Reading an antibody interface with a ClpX-type ZB domain-containing protein

The target is a ClpX-type ZB domain-containing protein, or possibly one domain of it: MIKLIKNSELKKTITYQFYGIRCNCCNSTNNVNVLEIRAENSSGGTIIDICDKCLIELKEQIEKLGGDE

The starting binder is an antibody Fv with a heavy and a light chain: VH: DVQLKQSGSSLVQPSQSLSVTCTVSGFSLTDYFVHWVRQSPGKGLEWLGVIFTNGDTLYNAAFISRLSITKDNSKSQVFFKMNSLQARDTAIYYCARNPGADRLLITMAYWGQGTSVTVSS VL: DIQVTQTPSSLSASLGGKVTITCKTSQDIEKELAWYQHKPGKGPRLLIHYASFLQPGIPSRFSGSGSGRDYSFSISNLEPEDIATYYCLQDYDEYTFGGGTKLEIK

Backbone model:
């Protein structure tokens, strides 16, 4: 399961109370979103804090994977 | 191996305080958080509170006025204190660690042996 | 405060059968619900987290489902070791156990 939560929609639930604070990439505290990746058949996953600027960069990297070769 | 060892059983008079020490081994309190739960004959399992890795706490609203959870990371100890005990507080009190260091693992998987607390009526 | 209503409070079923236990919450908890097995003299055992994710080492005859405010837990192919009390736990905002379901096998 993959979930991307905008900072404006991030609720301070038990899972997210320590997230959406500082970008893991650039350390920015502005508009920090949450990328949540849960393993479908395991007891774990990861949460990544990612600001809007770094999220645009992620989109560009994904597009490179799907581009014409 | 992961272990949580609790201080022994208590007989408590009404209105007195309960203190339980949970001593942990096989993991660091800077990496995992610890819950407190009780089992009473009439109510089954009740969650009481948690102390997170950074020392922040969250308490069950019904107990917040009389409950204190603290820890000493260097001694690998978590301290549970509850004030103003009454007969309804007779229960087995447990400390419990979250399932793993993975940040999505927020529940309880490793349990202490329990501390039986009897409040005389 | 999130209220959790677990039904039924007790169950009796036959070996090899199937049972289903339900938890309803007072608000949407976005699948932040776990299921526990509790036997006398032992600490509770985590079976399922995030509504449907089976813990490592838990047999696949245990299953969970649901979303929003309505969650279900099932045990198929019941075995004698399944005699226990079962609890749901919401972990969305604070932590709240359901009232428990005592399972007996006749």
């Amino acid at each position: 399961m993959i979930k991307l939560i905008k900072n404006s929609e991030l609720k301070k639930t038990i899972t997210y109370q320590f997230y959406g604070i500082r970008c893991n990439c650039c350390n920015s505290t502005n508009n920090v979103n949450v990328l949540e990746i849960r393993a479908e058949n395991s007891s774990g996953g990861t949460i990544i804090d990612i600001c809007d600027k770094c999220l645009i960069e992620l989109k560009e990297q994904i597009e490179k994977l799907g581009g014409d070769e | 191996d992961v272990q949580l060892k609790q201080s022994g059983s208590s007989l408590v008079q009404p209105s007195q305080s309960l203190s339980v020490t949970c001593t942990v081994s096989g993991f660091s309190l800077t990496d995992y958080f610890v819950h407190w739960v009780r089992q009473s004959p009439g109510k089954g399992l009740e969650w009481l509170g948690v102390i997170f890795t950074n020392g922040d706490t969250l308490y069950n609203a019904a107990f917040i006025s009389r409950l204190s959870i603290t820890k000493d990371n260097s001694k690998s100890q978590v301290f549970f204190k509850m004030n103003s005990l009454q007969a309804r507080d007779t229960a087995i009190y447990y400390c419990a660690r979250n399932p793993g260091a993975d940040r999505l693992l927020i529940t309880m998987a490793y349990w202490g042996q329990g501390t039986s607390v009897t409040v005389s009526s | 405060d999130i209220q959790v209503t677990q039904t039924p409070s007790s169950l009796s079923a036959s070996l090899g059968g199937k049972v289903t236990i339900t938890c309803k919450t007072s608000q949407d908890i976005e699948k932040e619900l776990a299921w526990y097995q509790h036997k006398p003299g032992k600490g509770p055992r985590l079976l399922i987290h995030y509504a449907s994710f089976l813990q490592p080492g838990i047999p696949s005859r245990f299953s969970g489902s649901g979303s929003g405010r309505d969650y279900s837990f099932s045990i198929s192919n019941l075995e004698p070791e399944d005699i226990a009390t079962y609890y749901c736990l919401q972990d969305y905002d604070e932590y709240t156990f359901g009232g428990g379901t005592k399972l007996e096998i006749k």

All structures and effects described here come from a structural model: they are plausible predictions, but none is verified by experiment. Residues are numbered sequentially along each chain shown. Binder residues are labelled heavy or light, and all others belong to the target.

At the start, heavy CDR-H3 lies across the target's strands, with heavy Leu104 against Glu36, Arg38, Gly45 and Ile47. Heavy Phe52 and Asn54 meet Phe18, while heavy Ile106 and light Tyr92 and Tyr95 gather around Ile14 in a target helix. Light Glu30 and Glu32 form salt bridges with Lys11 and Arg38. Each step mutates the template, meaning the best design so far, and is compared with it.

Step 1. Heavy Phe52, in CDR-H2, packs against Gln17 and Phe18. What does heavy F52W do?

Prediction: The modelled interface improves, and the mutation enters the template. Tryptophan keeps the same partners, so the benefit probably comes from its broader ring covering them more fully.

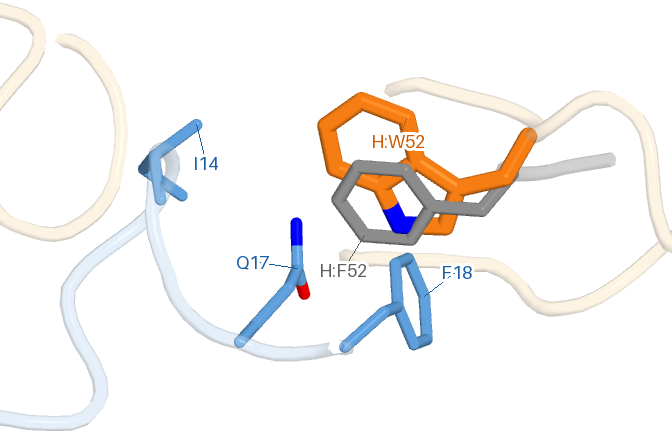
Heavy F52W beside Ile14, Gln17 and Phe18, with the old side chain gray, the new one orange and target residues blue. Here and below, any dashes link polar atoms that lie close in one sampled model; the text follows the consensus of the predictions, so the two can differ.

Step 2. Light Glu94, in CDR-L3, only grazes Ile14. What follows from light E94L?

Prediction: Predicted affinity decreases, and the template stands. The model cannot place this variant with confidence. So faint an original contact does not explain the loss, though the glutamate may support its own loop.

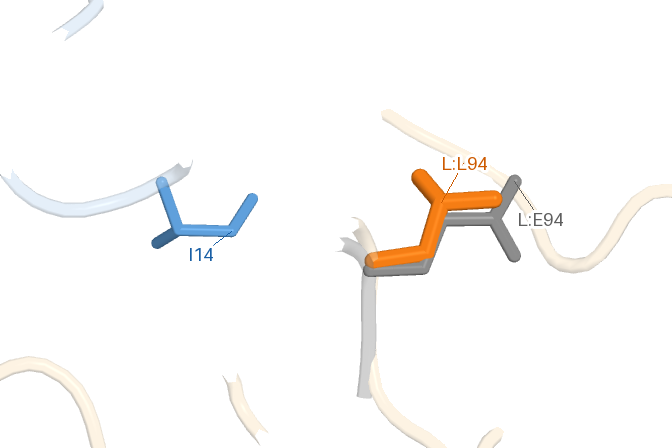
Light E94L near Ile14.

Step 3. Light Tyr92 rests on Thr13, and its backbone hydrogen-bonds to that of Ile14. How does light Y92K fare?

Prediction: The modelled interface deteriorates sharply, leaving no reliable pose, and the mutation is dropped. Lysine has the same backbone atoms, but the ring's packing may be what holds them in place. A positive charge near Lys11 could add to the cost.

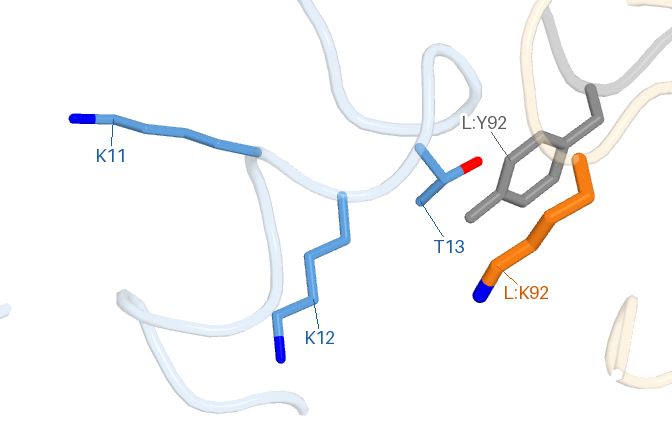
Light Y92K with Lys11, Lys12 and Thr13.

Step 4. Heavy Leu104 sits against Arg38, Gly45 and Ile47. What happens with heavy L104F?

Prediction: Predicted affinity is essentially unchanged, so leucine stays. Phenylalanine also reaches Thr15, Glu36, Gly44 and Thr46, and heavy Arg103 adds contacts with Tyr19 and Ile47, while light Tyr50 loses Met1. The site seems to have room for a ring, but touching more residues need not mean a better fit.

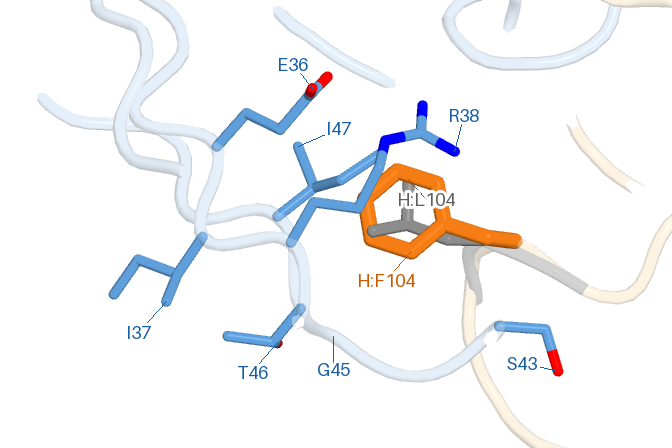
Heavy L104F among Glu36, Arg38, Gly45, Thr46 and Ile47.

Step 5. Heavy Leu58 barely reaches Ile14, while heavy Arg103 packs on Tyr19 and hydrogen-bonds to the Ile47 backbone. What is the effect of heavy L58N/R103V?

Prediction: Predicted affinity increases, and both mutations are carried forward. Heavy Asn58 hydrogen-bonds to Gln17, and heavy Val103 nestles against Tyr19, Thr46 and Ile47. Heavy Asp56 gains contact with Phe18, though heavy Asp102 loses its packing on Gly45. An amide suits glutamine, and a compact branched side chain suits a largely nonpolar patch, so either mutation or both could be responsible.

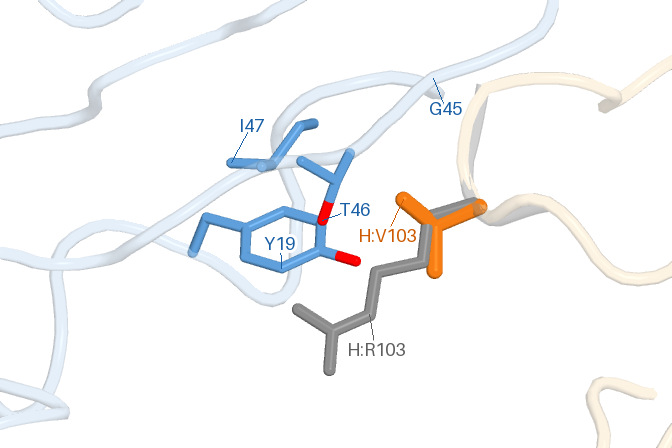
Heavy R103V with Tyr19, Gly45, Thr46 and Ile47.

Step 6. Light Glu32 hydrogen-bonds to Thr15 and pairs with Arg38, and light His49, a framework residue, packs on and hydrogen-bonds to Ser43. Where does light E32N/H49G lead?

Prediction: There is a large decrease in predicted affinity, with no dependable pose, and neither mutation is kept. Asparagine is shorter than glutamate and uncharged, and glycine has no side chain to offer Ser43. Both losses are plausible causes, and this step cannot separate them.

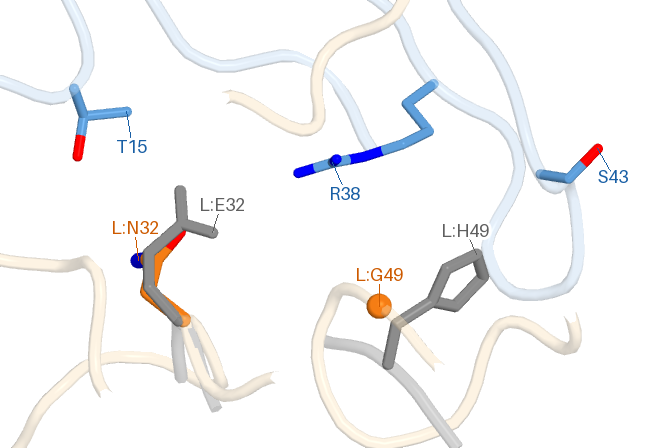
Light E32N/H49G with Thr15, Arg38 and Ser43.

Step 7. Heavy Val103 contacts Tyr19, Thr46 and Ile47, whereas light Asp93 just brushes Ile14. What comes of heavy V103L with light D93A?

Prediction: The modelled interface deteriorates greatly, and the template is retained. No convincing pose emerges. Leucine branches farther from the backbone and may fit valine's niche poorly, but removing the aspartate could also disturb CDR-L3.

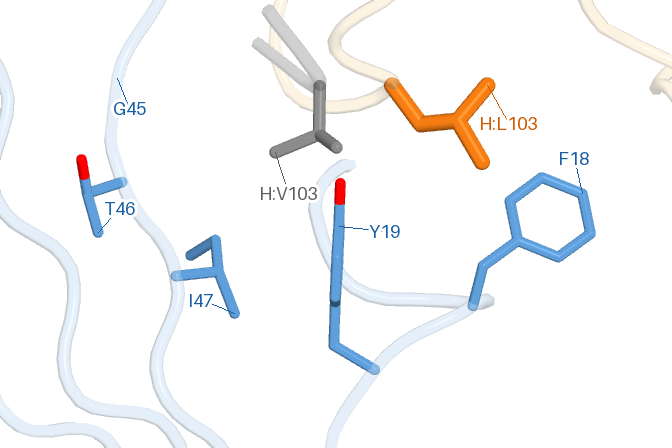
Heavy V103L with Phe18, Tyr19, Thr46 and Ile47.

Step 8. Heavy Trp52 now covers Ile14, Gln17 and Phe18, and light Tyr92 still meets Thr13 and the Ile14 backbone. How does the design respond to heavy W52A with light Y92M?

Prediction: Predicted affinity decreases steeply, the pose becomes uncertain, and the pair is discarded. Alanine cannot span tryptophan's surface, and methionine is flexible where tyrosine is flat and rigid. Losing rings on both sides of the helix probably removes much of its support, in unknown shares.

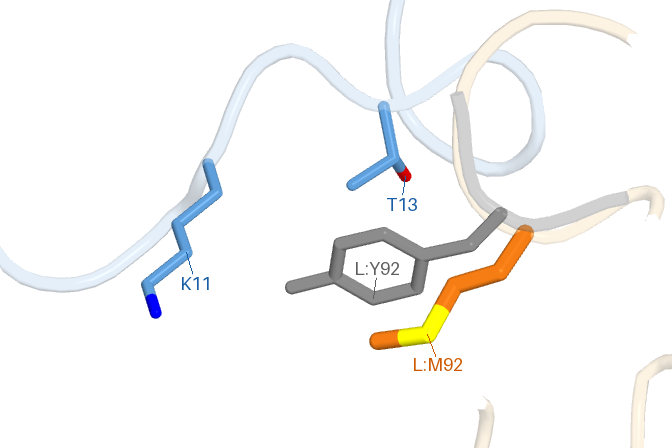
Light Y92M beside Lys11 and Thr13.

Step 9. Light Glu32 engages Thr15 and Arg38, and light Tyr92 engages Thr13 and Ile14. What does light E32K/Y92A bring?

Prediction: A severe deterioration of the modelled interface leaves the template as it is. The variant has no trustworthy pose. Lysine would put a like charge beside Arg38, and alanine removes the ring from Thr13. Either might be enough.

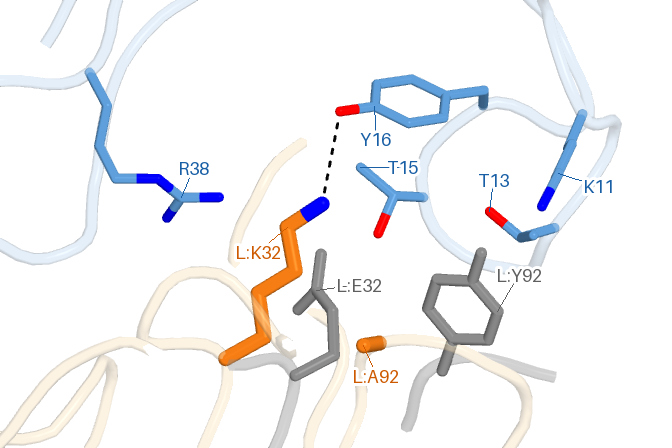
Light E32K/Y92A with Lys11, Thr13, Thr15, Tyr16 and Arg38.

Step 10. Heavy Leu104 touches Glu36, Arg38, Gly44, Gly45 and Ile47. What is expected of heavy L104V?

Prediction: Predicted affinity decreases markedly, and leucine remains. The model finds no secure placement. Since phenylalanine is tolerated in step 4, this site probably needs reach as well as hydrophobicity, and valine is too short to fill it.

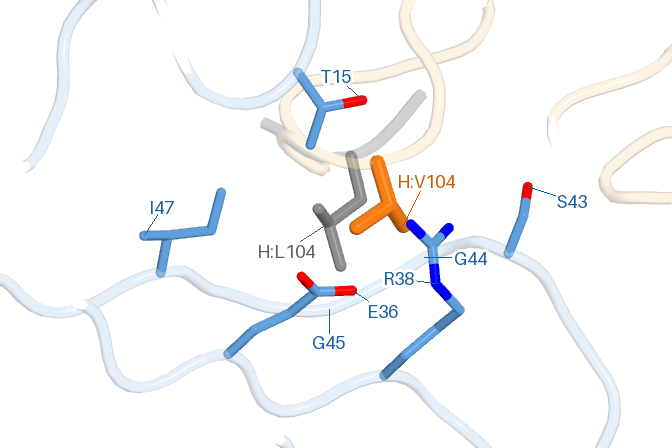
Heavy L104V laid onto the template's pose, with Glu36, Arg38, Gly44, Gly45 and Ile47.

Step 11. Light Asp91, in CDR-L3, makes only marginal contact with Ile14. What results from light D91E?

Prediction: The modelled interface improves greatly, and the mutation joins the template. Glutamate itself still hardly touches Ile14. Elsewhere, heavy Asp102 regains packing on Gly45 and light Phe53 picks up Met1, while heavy Trp52 loses Gln17. The mutated residue's contacts do not explain the gain; the longer side chain may help seat neighbouring loops.

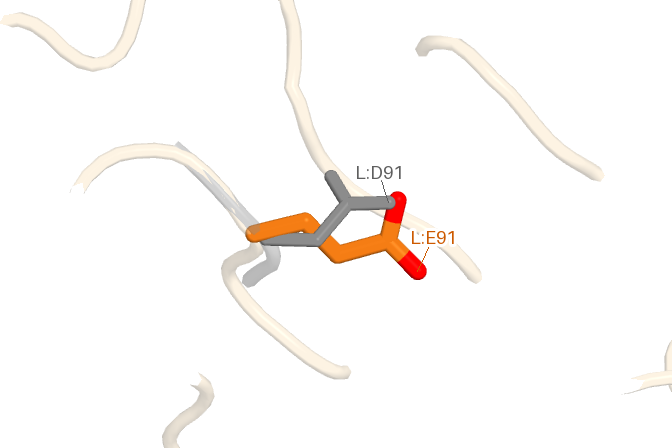
Light D91E, with no target residue close enough to be drawn.

Step 12. Light Phe53, in CDR-L2, lies against Met1 and the loop residues Asn41, Ser42 and Ser43. How does light F53W turn out?

Prediction: The model gives a large decrease in affinity and no clear pose, so phenylalanine is kept. The bulkier ring may not fit between the target's first residue and this loop. The same substitution helps at heavy position 52, which shows how much depends on the surroundings.

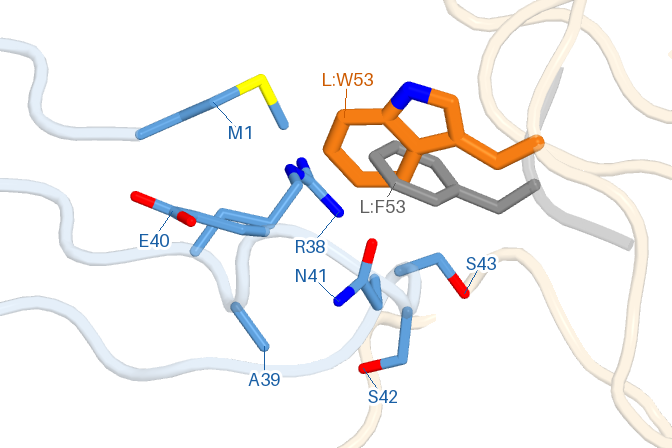
Light F53W laid onto the template's pose, with Met1, Arg38, Asn41, Ser42 and Ser43.

Step 13. Heavy Asn58 hydrogen-bonds to Gln17, and heavy Leu104 lies on the strands around Arg38 and Ile47. What does heavy N58L/L104F do?

Prediction: The modelled interface deteriorates substantially, and neither mutation is adopted. Heavy Leu58 cannot make the hydrogen bond and only skims Ile14, while heavy Phe104 adds Thr15 and Thr46. Heavy Trp52 recovers Gln17, but heavy Asp56 loses Phe18 and heavy Leu105 loses Ser43 and Gly44. Because L104F is neutral in step 4, suspicion falls on N58L, although the template has changed since then.

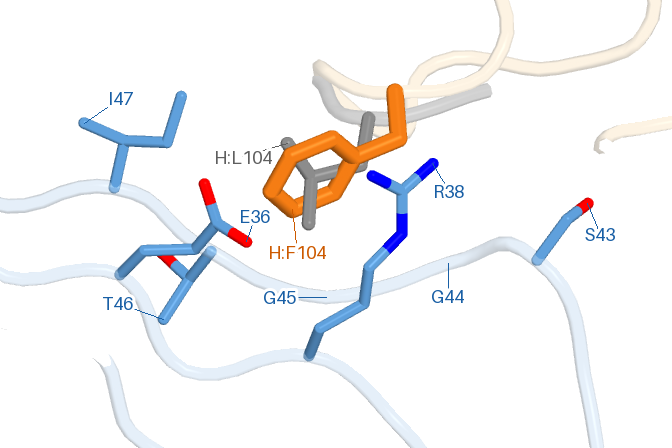
Heavy L104F with Glu36, Arg38, Ser43, Gly45, Thr46 and Ile47.

Step 14. Heavy Val103 packs on Tyr19, Thr46 and Ile47, and light Phe53 on Met1 and Asn41 through Ser43. What follows from heavy V103L with light F53Y?

Prediction: Predicted affinity decreases strongly, so the template holds. Heavy Leu103 keeps only a faint touch on Tyr19, and light Tyr53 keeps the loop but loses Met1. Lys3 trades its hydrogen bond with light Tyr50 for a salt bridge with light Glu30, heavy Leu104 loses Glu36, and heavy Trp52 regains Gln17. The lost packing at heavy position 103 supports the suspicion from step 7, but V103L is not isolated in either step.

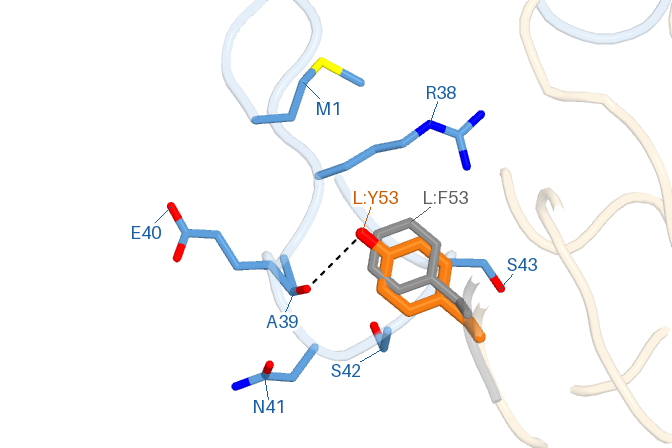
Light F53Y with Met1, Arg38, Asn41, Ser42 and Ser43.

Step 15. Light Tyr92 lies on Thr13 and shares a backbone hydrogen bond with Ile14. What is the effect of light Y92F?

Prediction: The modelled interface is about as good as before, and tyrosine stays. Phenylalanine preserves both interactions. Taken with the lysine, methionine and alanine variants, this suggests that the ring matters and the hydroxyl is dispensable.

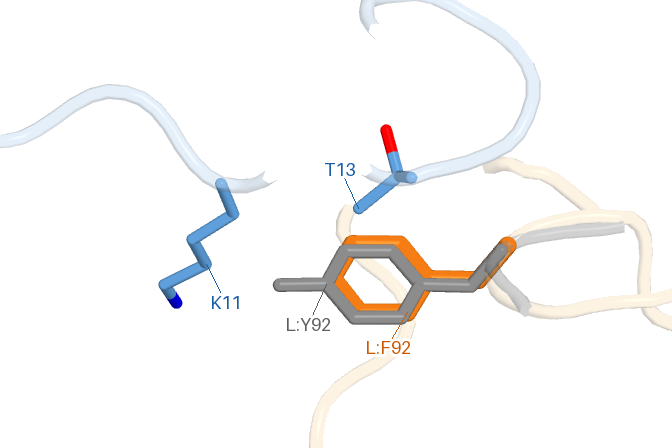
Light Y92F beside Lys11 and Thr13.

Step 16. Heavy Trp52 contacts Ile14 and Phe18, while heavy Asp102 lies against Gly44 and Gly45 and hydrogen-bonds to the Gly45 backbone. How does heavy W52F/D102Y fare?

Prediction: Predicted affinity decreases by a wide margin, with no well-defined pose, and the pair is set aside. W52F undoes the gain of step 1. Tyrosine may also be too bulky to approach the exposed glycine backbone as aspartate does, but its share of the loss is unknown.

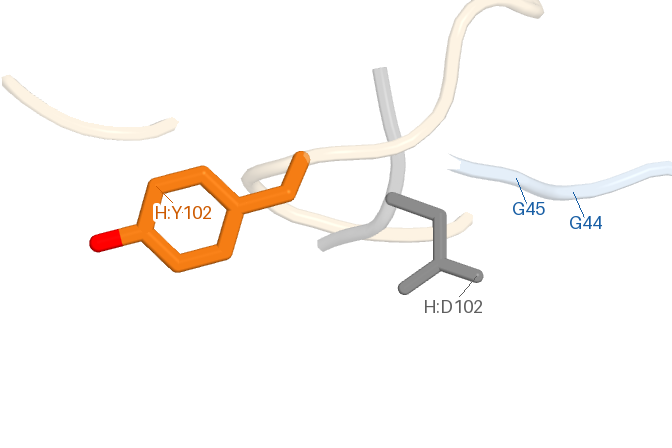
Heavy D102Y beside Gly44 and Gly45.

Step 17. Light Asp93 has only a glancing contact with Ile14. What happens with light D93G?

Prediction: The modelled interface deteriorates, and aspartate is retained. Glycine grazes Ile14 in the same way, so contacts do not account for the change. Added flexibility might loosen the neighbouring backbone hydrogen bond from light Tyr92.

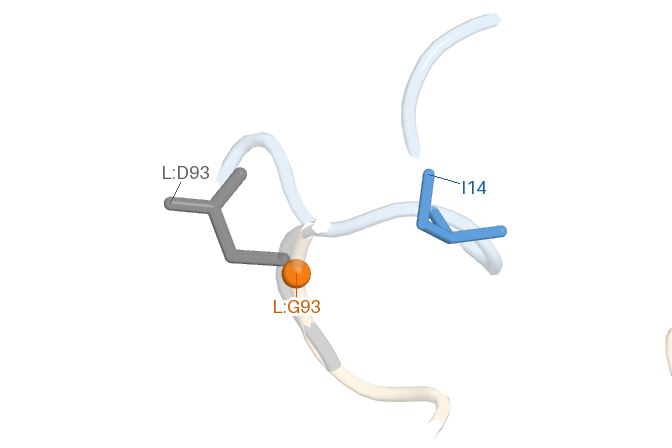
Light D93G near Ile14.

The best design overall is the template from step 11, carrying heavy F52W/L58N/R103V and light D91E. Its modelled interface is confident, and its predicted affinity is far higher than at the start.

Its sequence is: VH: DVQLKQSGSSLVQPSQSLSVTCTVSGFSLTDYFVHWVRQSPGKGLEWLGVIWTNGDTNYNAAFISRLSITKDNSKSQVFFKMNSLQARDTAIYYCARNPGADVLLITMAYWGQGTSVTVSS VL: DIQVTQTPSSLSASLGGKVTITCKTSQDIEKELAWYQHKPGKGPRLLIHYASFLQPGIPSRFSGSGSGRDYSFSISNLEPEDIATYYCLQEYDEYTFGGGTKLEIK

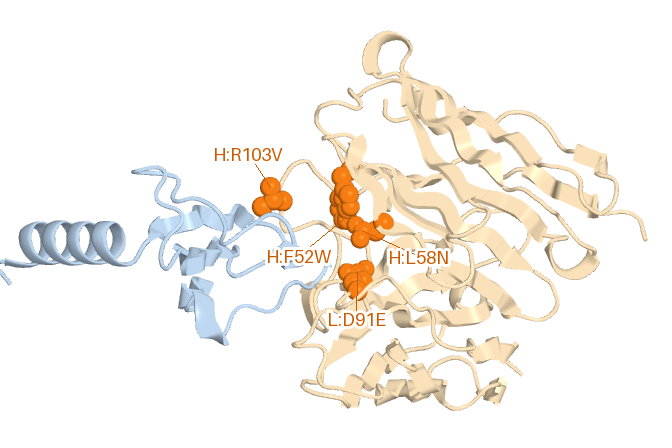
The final complex, with the target pale blue, the binder pale orange and side chains that differ from the start as orange spheres.

For this target, the predictions favor aromatic rings around the helix: tryptophan at heavy 52 against Ile14 and Phe18, and tyrosine or phenylalanine at light 92 against Thr13. On the strands, they favor a hydrophobic side chain with leucine's reach at heavy 104. Light 53 does best with phenylalanine beside Met1 and the Asn41 loop.

With less certainty, because these positions change only in pairs, they favor compact valine at heavy 103 and well-placed polar partners: heavy Asn58 for Gln17, heavy Asp102 for the Gly45 backbone, light Glu32 for Thr15 and light His49 for Ser43. In CDR-L3 they favor glutamate at light 91 and keeping light Asp93 and Glu94, although all three scarcely touch the target.

The changes to avoid, by these predictions, are shortening heavy 104, enlarging light 53 to tryptophan, removing the ring at light 92 and, probably, placing positive charge near Lys11 or Arg38.